# Binder substitutions against the Antitoxin SocA-like Panacea domain-containing protein

Target sequence: MAYSTIAVANTILELAEKKSIEISPMKMQKLIYYAQAWYYFLNDEPLIDEHFSRWHYGPVIPSLYHKLKYYGANNITSKIGDLEFIDNDAVFVEPVIKDNLIGQYLDKILEVYGSFSAQQLSNMTHQQGTAWALKGPDGSVITLEEMKLETE

Starting binder: DDDGPDEGLTPPQRYTKMFRRQARRAQAEAAGDPEASDFSEAAIARRRRAARREMADLLLEDMGIDVEALR

Modelled complex:
């Protein structure tokens, strides 16, 4: 079963804090992109249930952009809130993933990609042979099958 | 900072403007550091290949596979 984008993002924020890695909204988008691509390669199932769109500086989840745009270019400093329905009531939460295996997986994503800047990650997604480069910045959705190109 | 108006910009255009501002700041901060300023196509390709290799190695080792035995 896929995890919410917010839960993945908050888990990355917790792990990044332990590693002293700063994450801007733009960098978060790319970290989750690579997390989705490698997870789908490994499991033939997506990590998150939302899609990436081909924006000018690479893949972006539009809903997450809206949640984080308040920060502008600054680093994210607080967990991201979400609404959950519990017994028909909306409850504000800051979800994180409790599964140790998913946490270890996201820790590897940070070990490999976490030291790159948002611009370096964006440039990597623009290389020939990447999923984004198949169509460029036309706003289209990057499919899960296309994301397997990131692992080649 | 780019203080131009945001009115009429779509979310992708607004993201583009914000990214450009961040890139200009990062480039100014990296002035005089040759490693931080290497955005050549070859350097980007090397970083991408190295990241892919490192990630693949980490995943294989977690599964108990001896990556040295595969090489």
């Amino acid at each position: 079963m896929a995890y919410s984008t917010i839960a993945v993002a908050n888990t990355i924020l917790e792990l990044a804090e332990k590693k002293s890695i700063e994450i801007s909204p733009m960098k978060m988008q790319k970290l989750i992109y690579y997390a989705q691509a490698w997870y789908y390669f490994l499991n033939d199932e997506p990590l998150i249930d939302e899609h990436f769109s081909r924006w000018h500086y690479g893949p972006v989840i539009p809903s997450l952009y809206h949640k984080l745009k308040y920060y502008g270019a600054n680093n994210i400093t607080s967990k991201i809130g979400d609404l959950e329905f519990i017994d028909n009531d909306a409850v504000f939460v800051e979800p994180v993933i409790k599964d140790n295996l998913i946490g270890q997986y996201l820790d590897k994503i940070l070990e490999v990609y976490g030291s790159f800047s948002a611009q370096q990650l964006s440039n990597m997604t623009h290389q020939q042979g990447t999923a984004w480069a198949l169509k460029g910045p036309d706003g289209s959705v990057i499919t899960l099958e296309e994301m397997k190109l990131e692992t080649e | 900072d780019d203080d131009g108006p945001d009115e009429g910009l779509t979310p992708p255009q607004r993201y583009t403007k914000m990214f450009r501002r961040q890139a200009r700041r990062a480039q100014a901060e990296a002035a005089g550091d040759p490693e931080a300023s290497d955005f050549s196509e070859a350097a980007i390709a090397r970083r991408r290949r190295a990241a892919r290799r490192e990630m693949a190695d980490l995943l294989l080792e977690d599964m108990g596979i001896d990556v040295e035995a595969l090489r």

Every structure and binding effect described here is a computational prediction, not a measurement.

## Round 1: P11I and M55I

What do P11I and M55I do to the starting binder, the first parent?

The pair is computed to be unfavorable and is dropped. In the parent, P11 rests on target W55, Y65 and H66, and M55 sits among target W38, Y105, K108, I109 and V112. The variant cannot be placed reliably, so contacts cannot identify the cause.

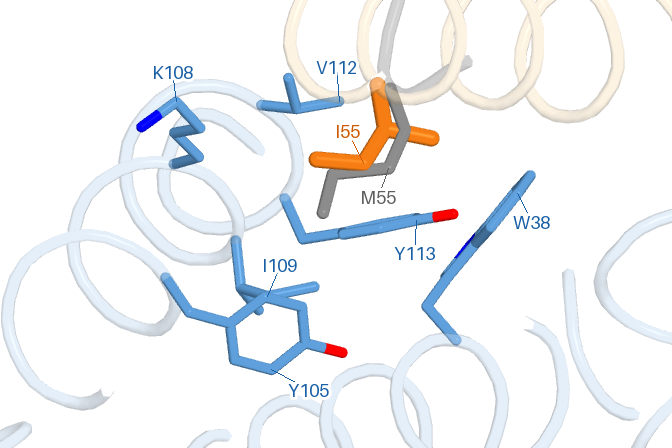
M55I near target W38, Y105 and I109, with the old side chain gray, the new one orange and target residues blue. In every panel, a dashed line is a polar contact in that particular model; a bond that most other predictions lack is treated as absent in the text.

## Round 2: M63F

How does M63F, in the binder's second helix, fare?

It is computed to be strongly favorable and gives the new parent. Methionine has no stable contact, whereas phenylalanine lies against target Q104 and Y105. The rigid ring probably covers this surface better than a flexible chain does.

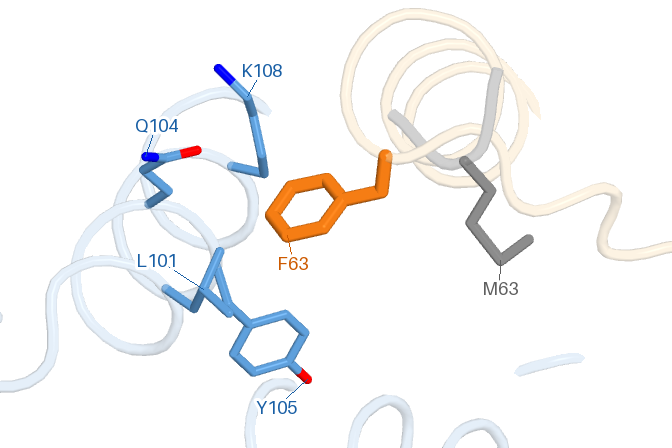
M63F beside target Q104 and Y105.

## Round 3: I44S and R48L

What follows from I44S and R48L in the same helix?

The computed effect is neutral, so the parent stays. Serine keeps isoleucine's contacts with target N123 and Q127 but loses M124. Leucine touches target M124 and Q127 as arginine does, without the hydrogen bond to Q127. Binder R52 gains bonds to the target backbone, which may offset the losses.

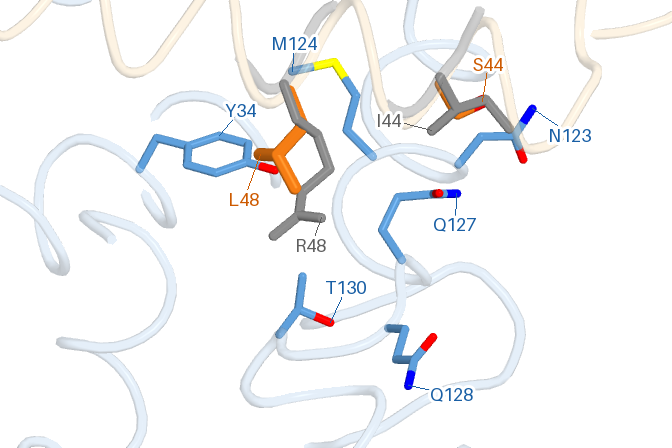
I44S and R48L near target N123, M124 and Q127.

## Round 4: T16S

Does T16S, in the binder's first helix, matter?

It makes no appreciable predicted difference and is not kept. Threonine touches target H56 and Y57, while serine reaches only Y57, suggesting that the extra methyl group contributes little.

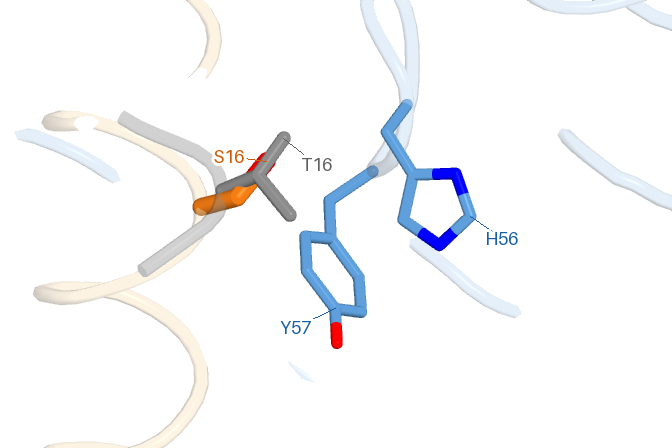
T16S beside target H56 and Y57.

## Round 5: A26E and R48L

What happens when A26E accompanies R48L?

Together they are computed to be favorable, and both enter the parent. Alanine, in the first helix, has no lasting contact, but glutamate hydrogen-bonds to target S117 and the backbone of A118 and Q119. Leucine again keeps arginine's packing without its hydrogen bond. A carboxylate suits the exposed amides at the start of a target helix, which plausibly explains the gain, although neither substitution is tested alone.

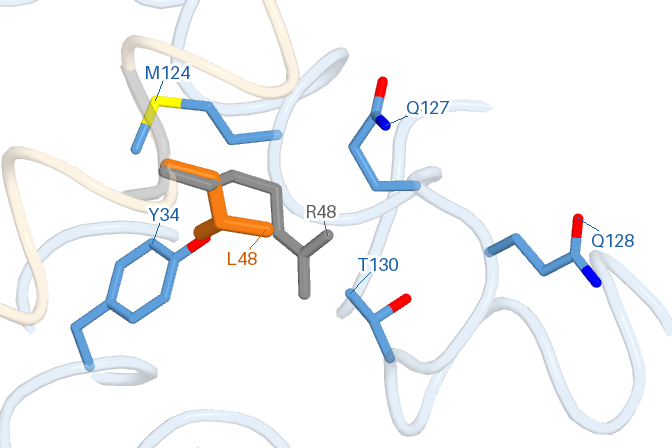
R48L near target M124 and Q127.

## Round 6: A56L

How does the second helix respond to A56L?

The substitution is computed to be unfavorable and is discarded. Leucine presses on target W38, which alanine only grazes, but binder V67 loses that tryptophan and binder M55 loses target Y105. The added bulk may displace its neighbors.

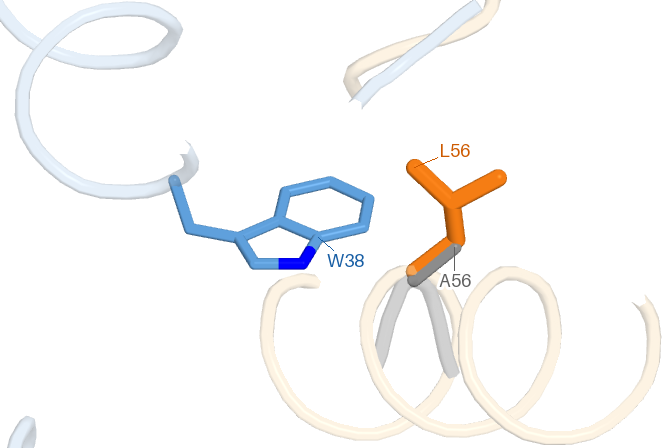
A56L beside target W38.

## Round 7: L58F and D62N

What comes of L58F and D62N, late in the second helix?

Predicted binding is about the same, and the parent stands. Phenylalanine retains leucine's contact with target K108 but not E111. Asparagine gives up aspartate's salt bridge to target K108 and merely brushes Q104. Either that bridge is worth little or contacts gained elsewhere compensate.

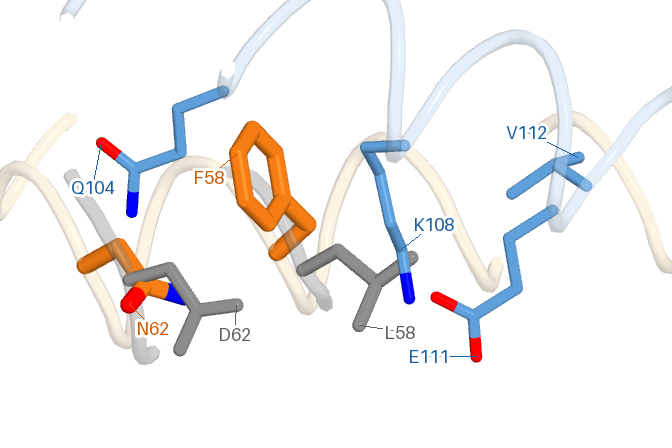
L58F and D62N near target Q104, K108 and E111.

## Round 8: F19K

What does F19K do in the first helix?

It is computed to be unfavorable, so phenylalanine stays. The ring nestles among target M26, Y57, A118, Q119 and S122. Lysine finds no consistent partner and the binder shifts, probably because a charged, flexible chain fills this partly nonpolar site poorly.

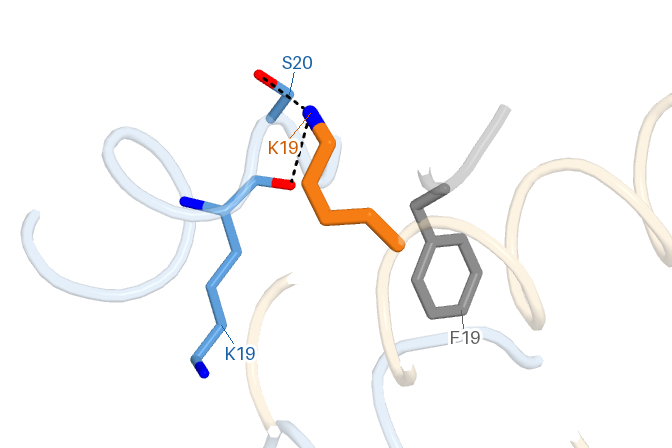
F19K with the old binder overlaid on the new pose, showing the target's own K19 and S20.

## Round 9: R21W and R47V

How do R21W and R47V, one in each helix, affect the binder?

They are computed to be strongly unfavorable and are rejected. Tryptophan loses arginine's contact with target A73, while valine keeps target F116 and trades Q120 for M124. Binder R20 and Q27 also lose hydrogen bonds to target Y57 and Q119, respectively. Neither substitution can be blamed individually.

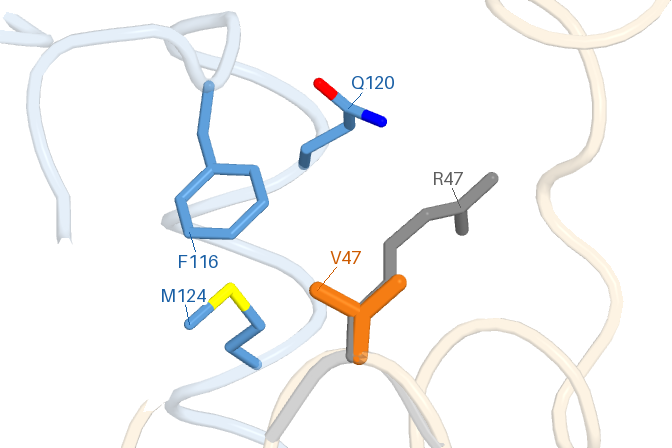
R47V near target F116, Q120 and M124.

## Round 10: Q22E and A36D

What is the effect of Q22E in the first helix with A36D in the connecting loop?

This pair is computed to be unfavorable, leaving the parent unchanged. Glutamate, like glutamine, hydrogen-bonds to target S24 and touches M26, and binder position 36 skims target Q120 either way. The contacts do not explain the result.

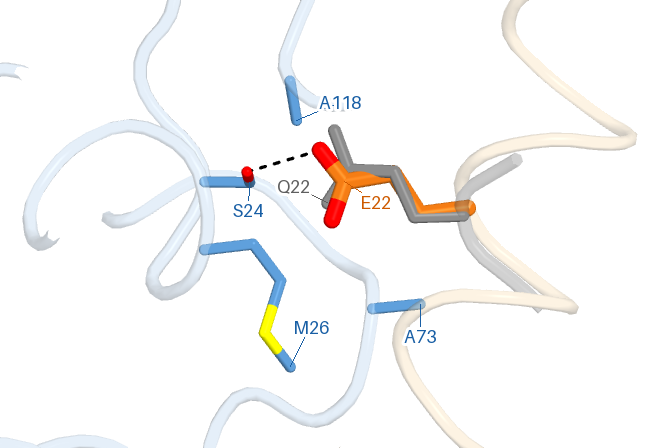
Q22E beside target S24 and M26.

## Round 11: L58S and L70K

Do L58S and L70K alter predicted binding?

Their computed effect is neutral, and neither is retained. Serine keeps target K108 but loses E111. In the binder's tail, lysine preserves leucine's contact with target F41, adds L42 and hydrogen-bonds to that residue's backbone. Gain and loss may cancel.

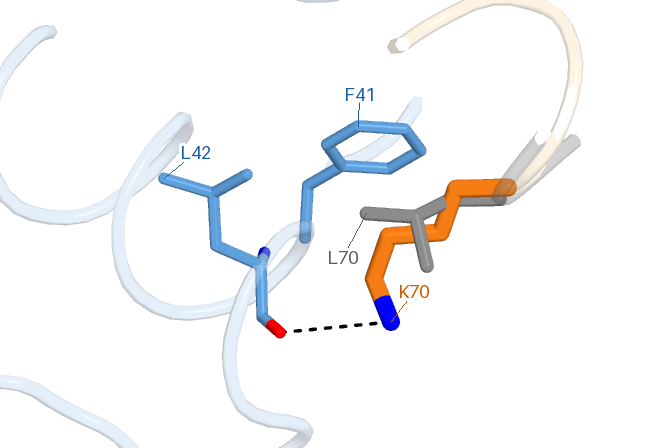
L70K beside target F41 and L42.

## Round 12: P11D and T16S

How does P11D fare alongside T16S?

The combination is computed to be favorable and becomes the parent. At the start of the first helix, proline touches target Y65 and H66, whereas aspartate lies against W55 and Y65 and hydrogen-bonds to H66. Serine keeps threonine's contact with target Y57. Since T16S alone is neutral in an earlier parent, aspartate is the likelier source of the gain.

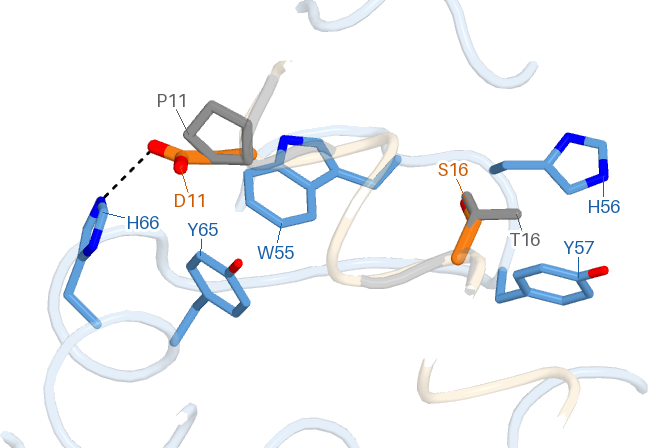
P11D and T16S near target W55, Y57, Y65 and H66.

## Round 13: Y15D and I44V

What results from Y15D with I44V?

They are computed to be strongly unfavorable and are set aside. Tyrosine, in the first helix, contacts target M26, W55, V60 and Y65 and hydrogen-bonds to K30. Aspartate reaches only target H56, and nearby contacts rearrange. Valine keeps target N123 and M124 but loses Q127. Emptying the aromatic site probably costs more, though the pair is not separated.

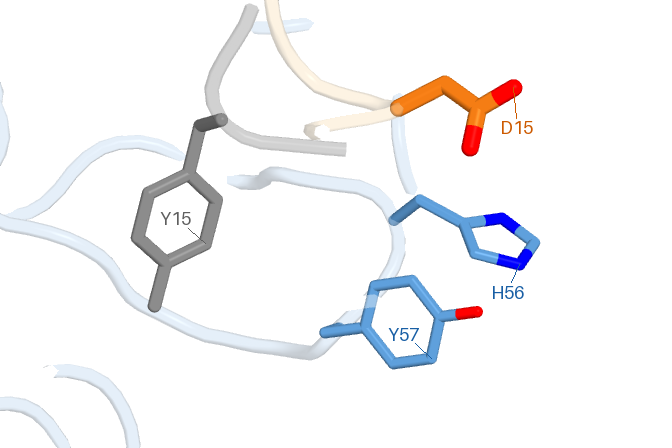
Y15D near target H56 and Y57, with the old binder overlaid on the new pose.

## Round 14: A51I and L59E

How does the second helix take A51I and L59E?

The result is computed to be strongly unfavorable, so the parent remains. Isoleucine adds target V112 to alanine's Y113 and F116. Leucine rests on target W38 and L42, but glutamate only grazes L42. Crowding at binder position 51, charge beside a nonpolar patch at 59, or both could be responsible.

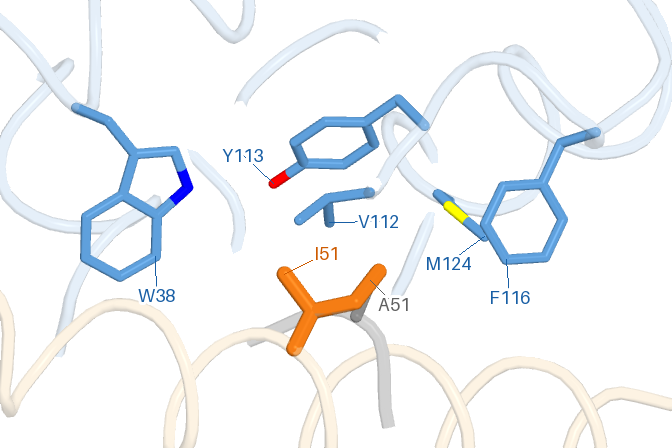
A51I among target V112, Y113 and F116.

## Round 15: D11W and R47M

What about D11W together with R47M?

These are computed to be unfavorable and are not adopted. Tryptophan touches target Y65, H66 and K69 but lacks aspartate's W55 contact and hydrogen bond to H66. Methionine keeps arginine's contacts with target F116 and Q120. The missing bond or either lost charge may matter.

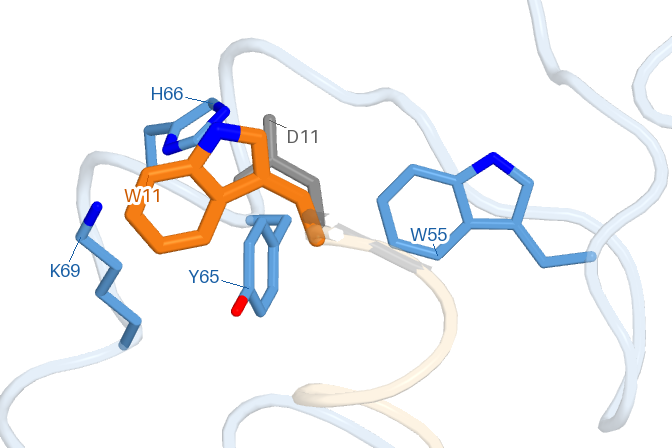
D11W near target W55, Y65, H66 and K69.

## Round 16: E26Q and M55Y

Where do E26Q and M55Y lead?

The pair is computed to be strongly unfavorable and is dropped. Glutamine loses glutamate's hydrogen bonds to the backbone of target A118 and Q119. Tyrosine keeps methionine's partners, but binder F63 loses target Y105 and K108, hinting at crowding. Both substitutions may contribute.

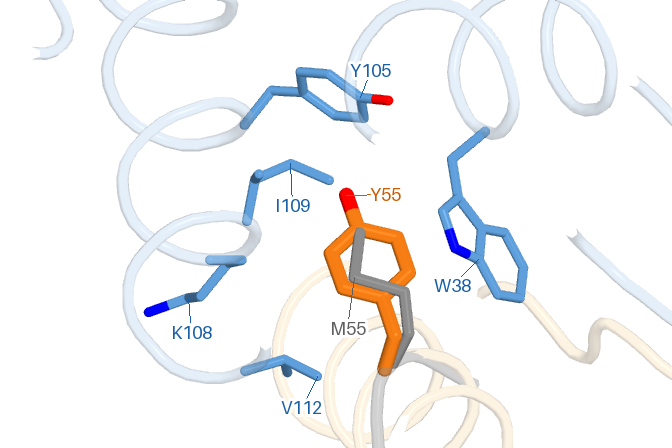
M55Y among target W38, Y105, K108, I109 and V112.

## Round 17: Q22E and R52K

What happens when Q22E is paired with R52K?

Predicted binding is essentially unchanged, and the parent is kept. Glutamate holds the hydrogen bond to target S24 but loses M26. Lysine, like arginine, touches target W38 and E152, while its backbone hydrogen bonding moves from target L149 and E150 to E152. Either positive side chain seems to serve.

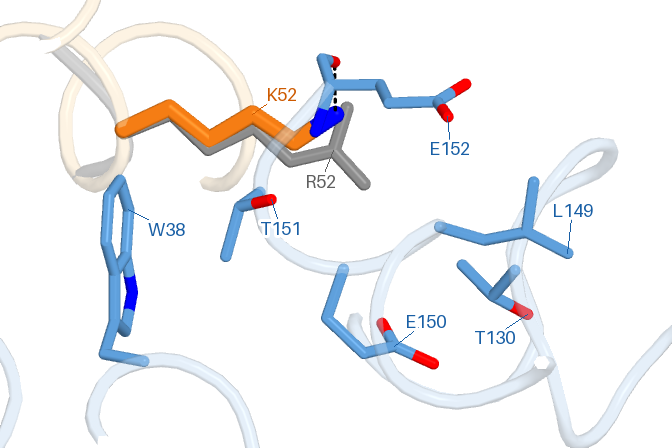
R52K near target W38, L149, E150 and E152.

## What the target wants from a binder

The best design carries P11D, T16S, A26E, R48L and M63F. It is computed to be strongly favorable relative to the start, with a confidently modelled interface.

Final binder: DDDGPDEGLTDPQRYSKMFRRQARREQAEAAGDPEASDFSEAAIARRLRAARREMADLLLEDFGIDVEALR

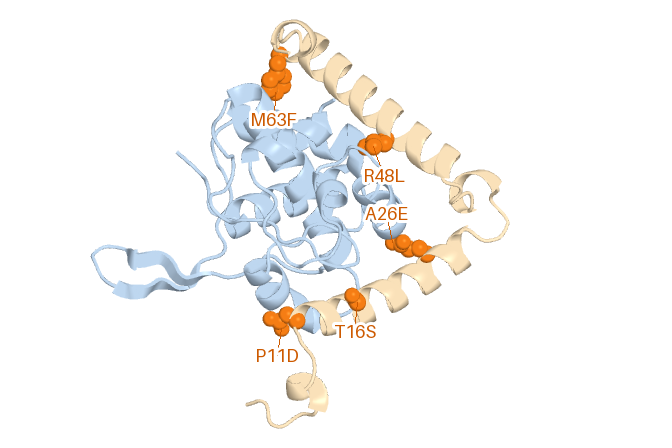
The final complex, with the target pale blue, the binder pale orange and side chains that differ from the start as orange spheres.

In the binder's first helix, the predictions favor aromatic Y15 and F19 around target M26. They also favor carboxylates on either side, with binder D11 facing target H66 and binder E26 facing the backbone of target A118 and Q119.

In the second helix, the clearest predicted gain is binder F63 against target Q104 and Y105. The better designs also keep a small A51, a flexible M55 and a nonpolar L59, along with R47 and the first helix's R21, though this evidence comes from paired substitutions. Binder positions 16, 48, 58, 62 and 70 appear more tolerant.

The predictions argue against charge at binder positions 15, 19 and 59, and against added bulk at 56 and possibly 51 and 55, where a larger side chain may unsettle its neighbors' contacts.